The starting design was a minibinder of 84 residues, and its target was a universal stress protein from Lentzea.

Target: TALALAAHGKCPLVVVRGTAVPDGPIVVGVDGSPTSEAAIAFAFEAASRRGVPLIAAMAYQDFVVEGGYQSSRIVFDWAEVEADERRLLAERLAGREEKHPEVKVERVVLWDRAAPALLGLAARAQLLVVGSHGRGGFAGMLLGSTSRTLVYHSPCPLAIVRPS

Starting binder: MSYEELKSEIQQGNAARVIELLDSAYKSGAYDKMTTKQLIEIYSAASMALDNDESATDDEIKQFNKVALPLYMKIRRKQLFGGQ

A model of the two together, with the target as the first chain:
């Protein structure tokens, strides 16, 4: 199936479903994982070749430290956190932006779960690009939960990228 | 203060003590010497200490959030720029 092929292939898998918005942006999901870096590279190349904007989206939920325990009594100001997250996203993309100065990049930080956030952006995109695993991937995992959800629900074509 | 010393002190402390420990660790640059995993463990230990201190006042919780934010952001930076 498309899910099994995405999990085992060494090159990007494009799941051709949904409707590409003509001249719409390419959307890439960013989370700092190795597969996310490969997805960013792929998305910049695609946006450059197609002459369309790139939306780099990072979803961020509930100020939770992944892999750790967080007290429910910790309540940060979203405005402060969002500003820092946008700065970090910009730093993450800077090398690719230097290599592709012609690509118009919009940086989006969303307070939401990753799959819903990316699906919302995908509704107006020609292509959604993600890595095969997110930050929480484990040895032996074939696809992360976000990628799986996107395979079943993306309203536009989806590219799933593995690290080379 | 080393990662092991800081974690041990946090695990033994109430909210007020943990606030002091986190503030001191930030101001001294101790976080810069720790791995991502160690920082997550410090954050987790501090969170547990806060939850275990039923007597923590609203003001102490506010102070805790203030000293916890720099640690949280340090972890986020390492997660976005670090590899596994």
């Amino acid at each position: 199936t498309a899910l099994a092929l995405a999990a085992h292939g060494k090159c990007p898998l494009v799941v051709v479903r949904g409707t590409a918005v003509p001249d719409g942006p390419i959307v890439v999901g960013v989370d700092g994982s190795p597969t996310s870096e490969a997805a960013i590279a792929f998305a910049f190349e695609a946006a450059s070749r197609r002459g369309v904007p790139l939306i780099a989206a990072m979803a961020y939920q509930d100020f939770v430290v992944e892999g750790g325990y967080q007290s429910s009594r910790i309540v940060f100001d979203w405005a402060e956190v969002e500003a820092d997250e946008r700065r970090l996203l910009a730093e993450r993309l800077a090398g690719r932006e230097e290599k592709h100065p012609e690509v118009k990049v919009e940086r989006v930080v969303l307070w939401d779960r990753a799959a819903p956030a990316l699906l919302g952006l995908a509704a107006r995109a020609q292509l959604l690009v993600v890595g095969s695993h997110g930050r929480g991937g484990f040895a032996g995992m074939l696809l992360g939960s976000t990628s799986r959800t996107l395979v079943y629900h993306s309203p536009c074509p989806l590219a799933i990228v593995r690290p080379s | 203060m080393s990662y092991e010393e800081l974690k041990s002190e946090i695990q033994q402390g109430n909210a007020a003590r943990v606030i002091e420990l986190l503030d001191s660790a930030y101001k001294s640059g101790a976080y810069d010497k720790m791995t991502t995993k160690q920082l997550i463990e410090i954050y987790s230990a501090a969170s547990m200490a806060l939850d275990n201190d039923e007597s923590a006042t609203d003001d102490e919780i506010k102070q805790f959030n203030k000293v916890a934010l720099p640690l949280y952001m340090k972890i986020r930076r390492k997660q976005l720029f670090g590899g596994q």

The binder's third and fourth helices lay against a long target loop that presents Val65, Tyr69, Arg73, Ile74 and Phe76. The fourth helix continued toward a target helix bearing Glu85, Leu88 and Arg92. Every structure and binding effect described here was computed rather than measured.

## Positions 47 and 48

With Ser47→Leu and Met48→Gln, the predicted interaction was essentially undisturbed. Leucine gave up serine's hydrogen bonds to the backbone of target Tyr69 and Ser71 but reached target Ile74, perhaps an even trade. Glutamine rested on that same tyrosine, as methionine had.

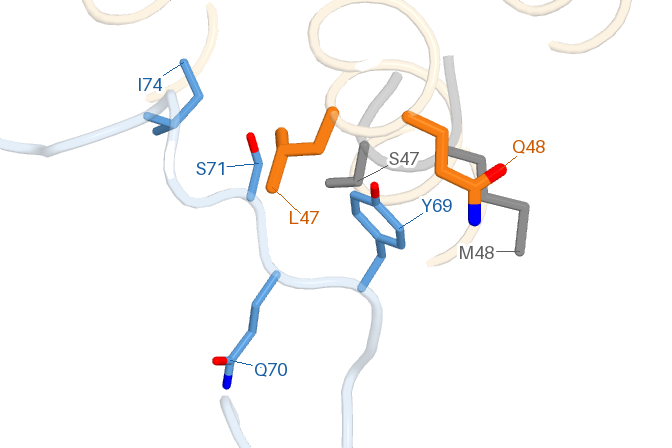
Ser47→Leu and Met48→Gln beside target Tyr69, Gln70, Ser71 and Ile74, with old side chains gray, new ones orange and target residues blue. Only one of the repeated predictions is pictured each time, with dashes for its possible hydrogen bonds; the description keeps to bonds found in a majority of the models.

## Positions 65 and 68

Adding Asn65→Arg and Ala68→Leu was expected to make binding little different. Arginine hydrogen-bonded to the target backbone at Arg73 instead of Val75. Leucine kept alanine's contact with target Phe76 and added Ile74, without evident benefit.

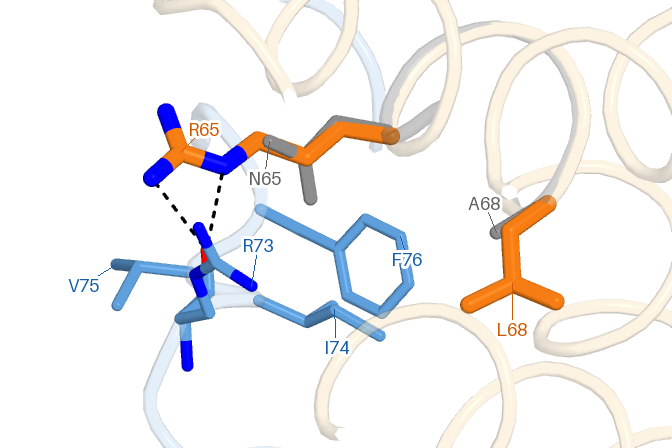
Asn65→Arg and Ala68→Leu near target Arg73, Ile74, Val75 and Phe76, with the old binder overlaid on the new pose.

## Positions 43 and 50

The variant with Tyr43→Trp and Leu50→Arg appeared to leave modeled binding unaffected. Tryptophan exchanged a hydrogen bond to target Gln70 for one to the backbone of Tyr69, and reached Phe76. Arginine still lay against target Arg73, despite their shared positive charge.

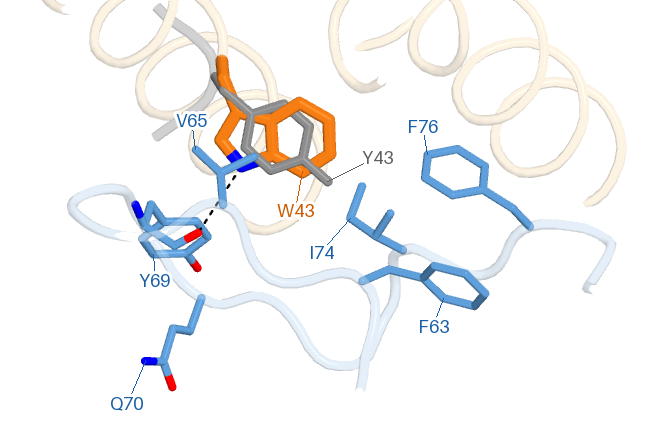
Tyr43→Trp among target Val65, Tyr69, Gln70, Ile74 and Phe76.

## Positions 50 and 76

Next came Leu50→Pro with Arg76→Val, which hurt predicted binding. No reliable pose emerged, so any explanation is inference. Proline could have distorted the helix where the binder's backbone bonded to target Arg73, and valine could not preserve arginine's salt bridge to target Glu85.

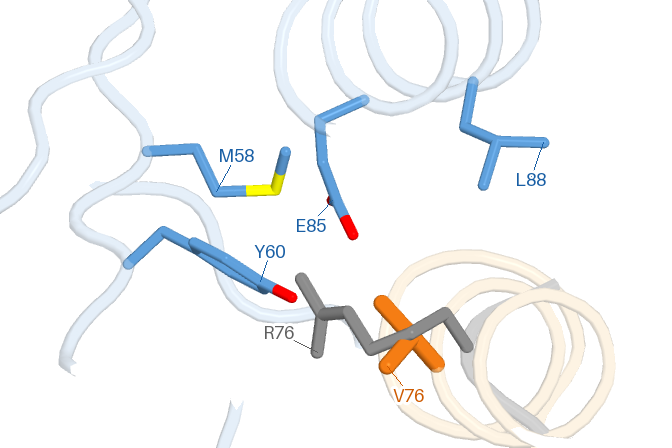
Arg76→Val, overlaid on the earlier design's pose, near target Tyr60, Glu85 and Leu88.

## Positions 51 and 82

Carrying Asp51→Asn and Gly82→Gln, the binder was about level with the parent sequence in predicted binding. Asparagine kept the hydrogen bond to target Tyr69 but lost touch with Ser71, so aspartate's charge seemed dispensable. Neither residue at binder position 82 engaged the target steadily.

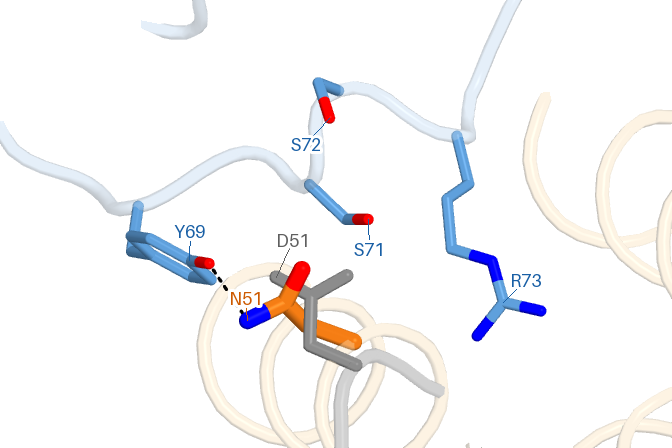
Asp51→Asn beside target Tyr69, Ser71 and Arg73.

## Positions 50 and 68

Leu50→Tyr and Ala68→Gln left the computed interaction much as it was. Tyrosine retained the backbone hydrogen bond to target Arg73 and extended to Ile74, while glutamine stayed on target Phe76. Binder position 50 had now accepted quite different side chains, plausibly because its hydrogen bond came from the main chain.

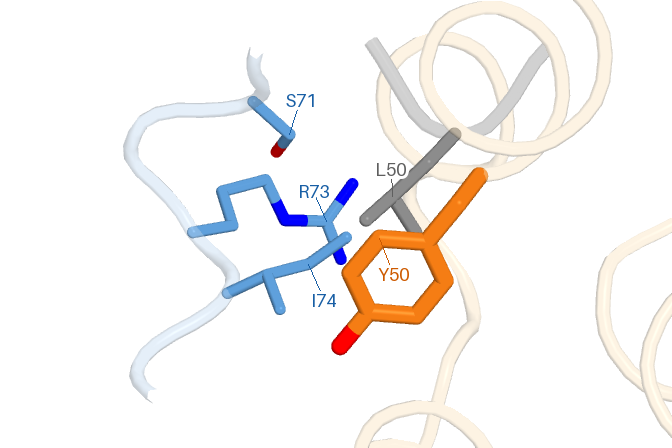
Leu50→Tyr next to target Ser71, Arg73 and Ile74.

## Positions 56 and 65

Introducing Ala56→Lys and Asn65→Tyr was predicted to weaken binding, and the complex could not be placed with confidence. Alanine had only grazed target Arg73, which might repel a lysine. Alternatively, a rigid ring may have fitted poorly where asparagine had bonded to the backbone of target Val75.

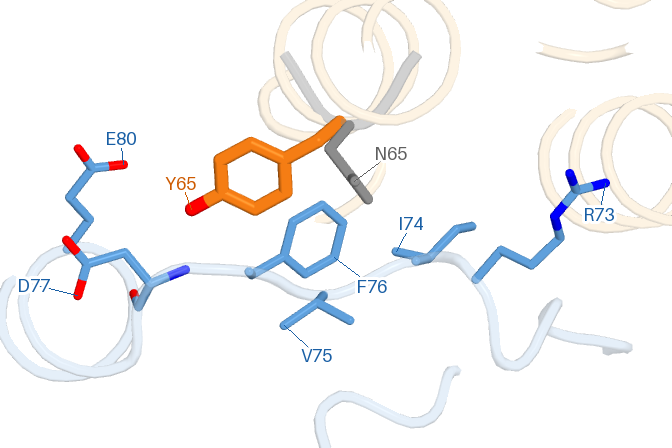
Asn65→Tyr, overlaid on the earlier design's pose, near target Ile74, Val75, Phe76 and Glu80.

## Positions 44 and 65

The pairing of Ser44→Asp and Asn65→Lys seemed to have little effect on modeled binding. Aspartate lost serine's hydrogen bond to the backbone of target Tyr69. Lysine kept the bond to target Val75 and formed a salt bridge with Glu80, so loss and gain may have canceled.

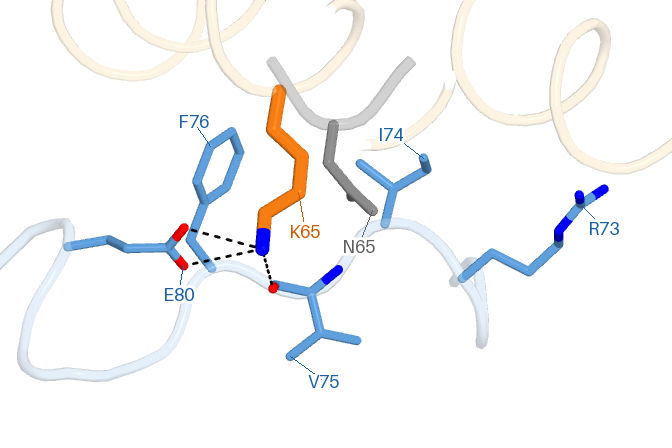
Asn65→Lys beside target Ile74, Val75, Phe76 and Glu80.

## Positions 47 and 73

Ser47→Ala was evaluated with Met73→Lys, and together they helped predicted binding. Alanine shed serine's hydrogen bonds and touched only target Tyr69. Methionine had merely brushed the target's acidic Asp84 and Glu85, whereas lysine lay along Glu80 and Asp84 and formed a salt bridge with Glu80. Matching that negative patch is a plausible explanation, although neither substitution was tested alone. This variant became the parent sequence.

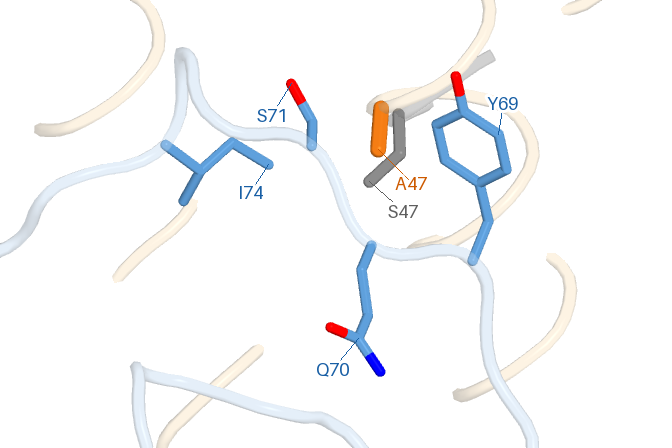
Ser47→Ala beside target Tyr69, Gln70, Ser71 and Ile74.

## Positions 65 and 68 revisited

With Asn65→Ser and Ala68→Met, the binder improved on the new parent sequence in computed binding. Serine kept only the hydrogen bond to the backbone of target Val75, giving up asparagine's contacts with Arg73, Ile74 and Phe76. Methionine spanned target Ile74 and Phe76, a hydrophobic surface suited to it. Leucine had reached both earlier without a gain, so the combination or the changed background may have mattered. Both substitutions were carried forward.

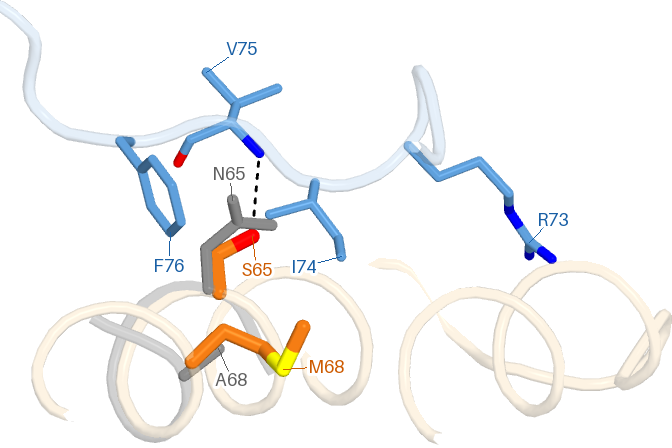
Asn65→Ser and Ala68→Met against target Arg73, Ile74, Val75 and Phe76.

## Positions 80 and 81

Leu80→Ile and Phe81→Ile reinforced the predicted interaction. Ile80 kept leucine's contacts with target Asp31 and Met58 and added Leu88 and Arg92. Ile81 kept phenylalanine's contacts with target Glu91 and Arg92 and also reached Leu88. The branched side chains apparently fitted better around that leucine, and both entered the parent sequence.

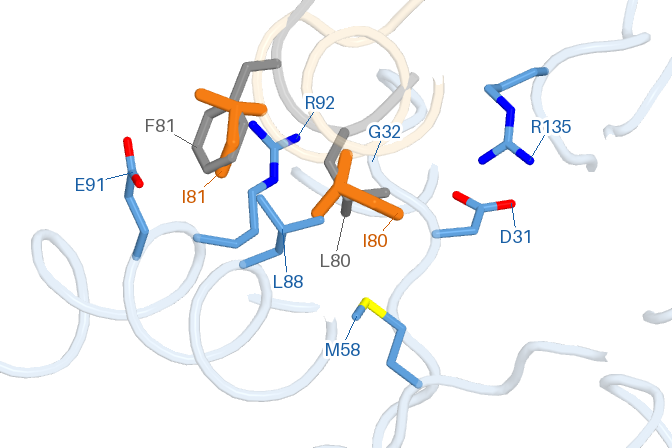
Leu80→Ile and Phe81→Ile among target Asp31, Met58, Leu88, Glu91 and Arg92.

## Positions 65 and 81

Adding Ser65→Val and Ile81→His was expected to make binding far weaker. Valine touched target Ile74 and Phe76, but its side chain could not hydrogen-bond to Val75. Histidine bonded to target Glu91 while abandoning Leu88 and Arg92. The salt bridge from binder Lys73 also disappeared. Either substitution could have been responsible, since each mismatched the polarity of the residue it replaced.

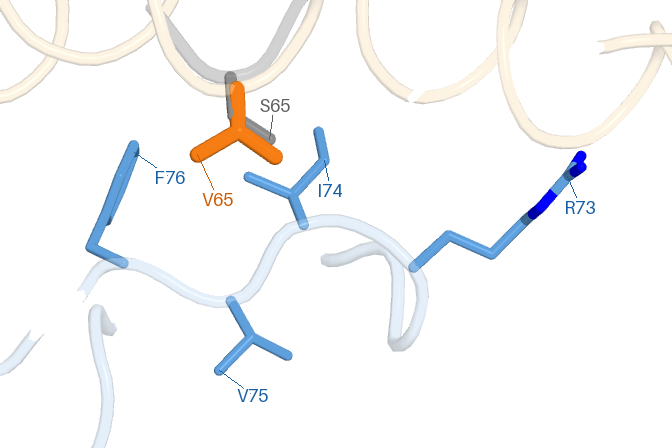
Ser65→Val beside target Ile74, Val75 and Phe76.

## Positions 44 and 47

In the model, Ser44→Gly with Ala47→Leu appeared to leave binding about the same. Glycine lost the hydrogen bond to target Tyr69 and scarcely touched it. Leucine spread onto target Gln70, Ser71 and Ile74, but binder contacts with target Val65 fell away, as in the earlier variant containing Leu47.

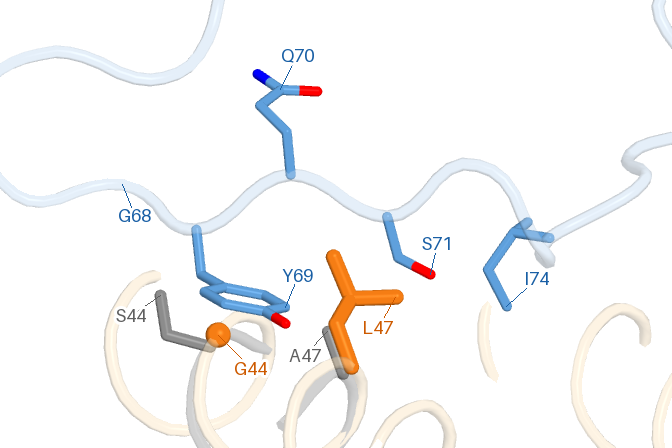
Ser44→Gly and Ala47→Leu along target Tyr69, Gln70, Ser71 and Ile74.

## Positions 79 and 80

Gln79→Met and Ile80→Val neither helped nor hurt predicted binding appreciably. Where glutamine had leaned on target Arg135, methionine bonded to it through the backbone and touched Glu66. The smaller valine lost target Asp31 and Arg92 but held Met58 and Leu88, suggesting that these hydrophobic partners mattered more.

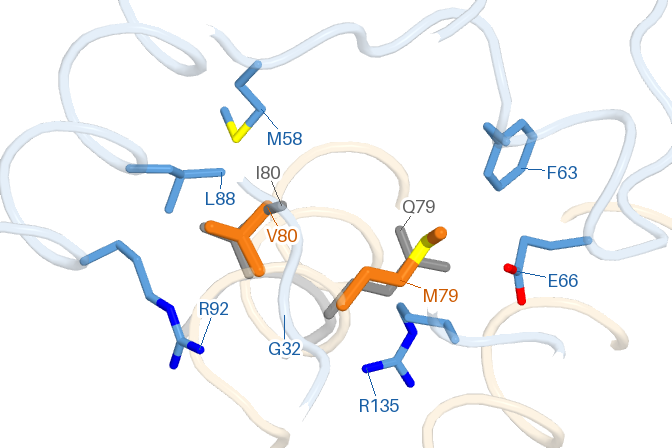
Gln79→Met and Ile80→Val near target Met58, Glu66, Leu88, Arg92 and Arg135.

## Positions 77 and 80

Carrying Arg77→Leu and Ile80→Lys, the binder was greatly impaired in predicted binding. Arginine had lain on target Leu88 and formed a salt bridge with Glu91, whereas leucine found no lasting partner. Lysine paired with target Glu85 but forfeited isoleucine's packing, including Met58 and Leu88. The new salt bridge apparently could not repay these combined losses.

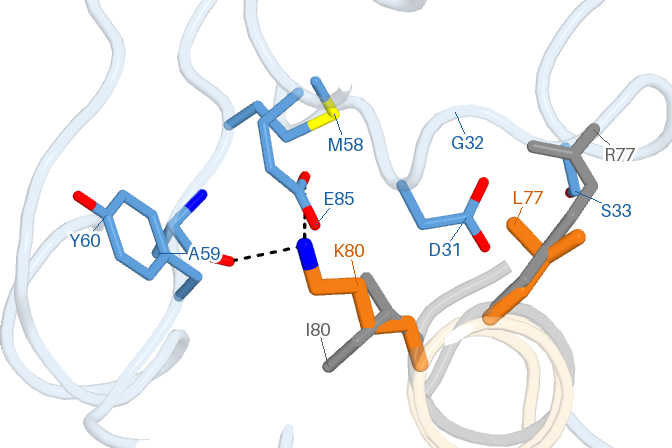
Arg77→Leu and Ile80→Lys near target Asp31, Met58, Tyr60 and Glu85, with the old binder overlaid on the new pose.

## The resulting design

The best design combined Ser47→Ala, Asn65→Ser, Ala68→Met, Met73→Lys, Leu80→Ile and Phe81→Ile. Its predicted binding was far better than the starting design's, and its interface was modeled with confidence.

Final binder: MSYEELKSEIQQGNAARVIELLDSAYKSGAYDKMTTKQLIEIYSAAAMALDNDESATDDEIKQFSKVMLPLYKKIRRKQIIGGQ

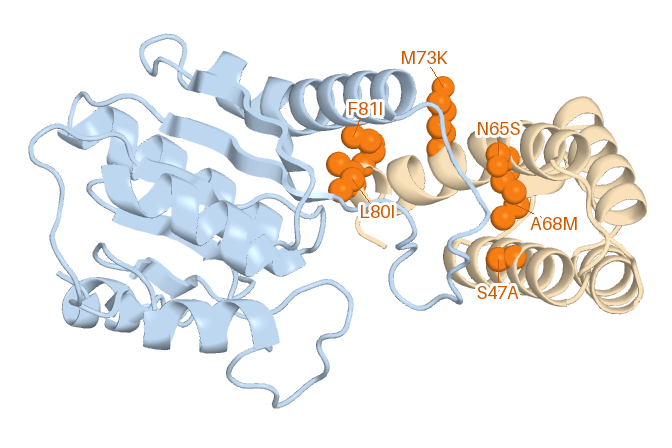
The final complex, with the target pale blue, the binder pale orange and side chains that differ from the start shown as orange spheres.

## What this target wants

Along the target loop, the predictions favored hydrophobic cover for Val65, Ile74 and Phe76, supplied by binder residues including Tyr43, Met68 and Tyr72, with small, polar Ser65 bonding to the target backbone. Binder positions 44, 47, 48, 50 and 51 were fairly permissive, and extra bulk there brought no evident gain.

Along the target helix, they favored positive side chains at binder positions 73, 76 and 77, facing target Glu80, Glu85 and Glu91 respectively. They also favored branched hydrophobic residues at binder positions 80 and 81, around target Met58 and Leu88.

Because substitutions came in pairs, the cautions are tentative. The predictions disfavored variants with proline at binder position 50, lysine at 56, tyrosine or valine at 65, hydrophobic replacements for the arginines at 76 and 77, or charged or polar residues at 80 and 81.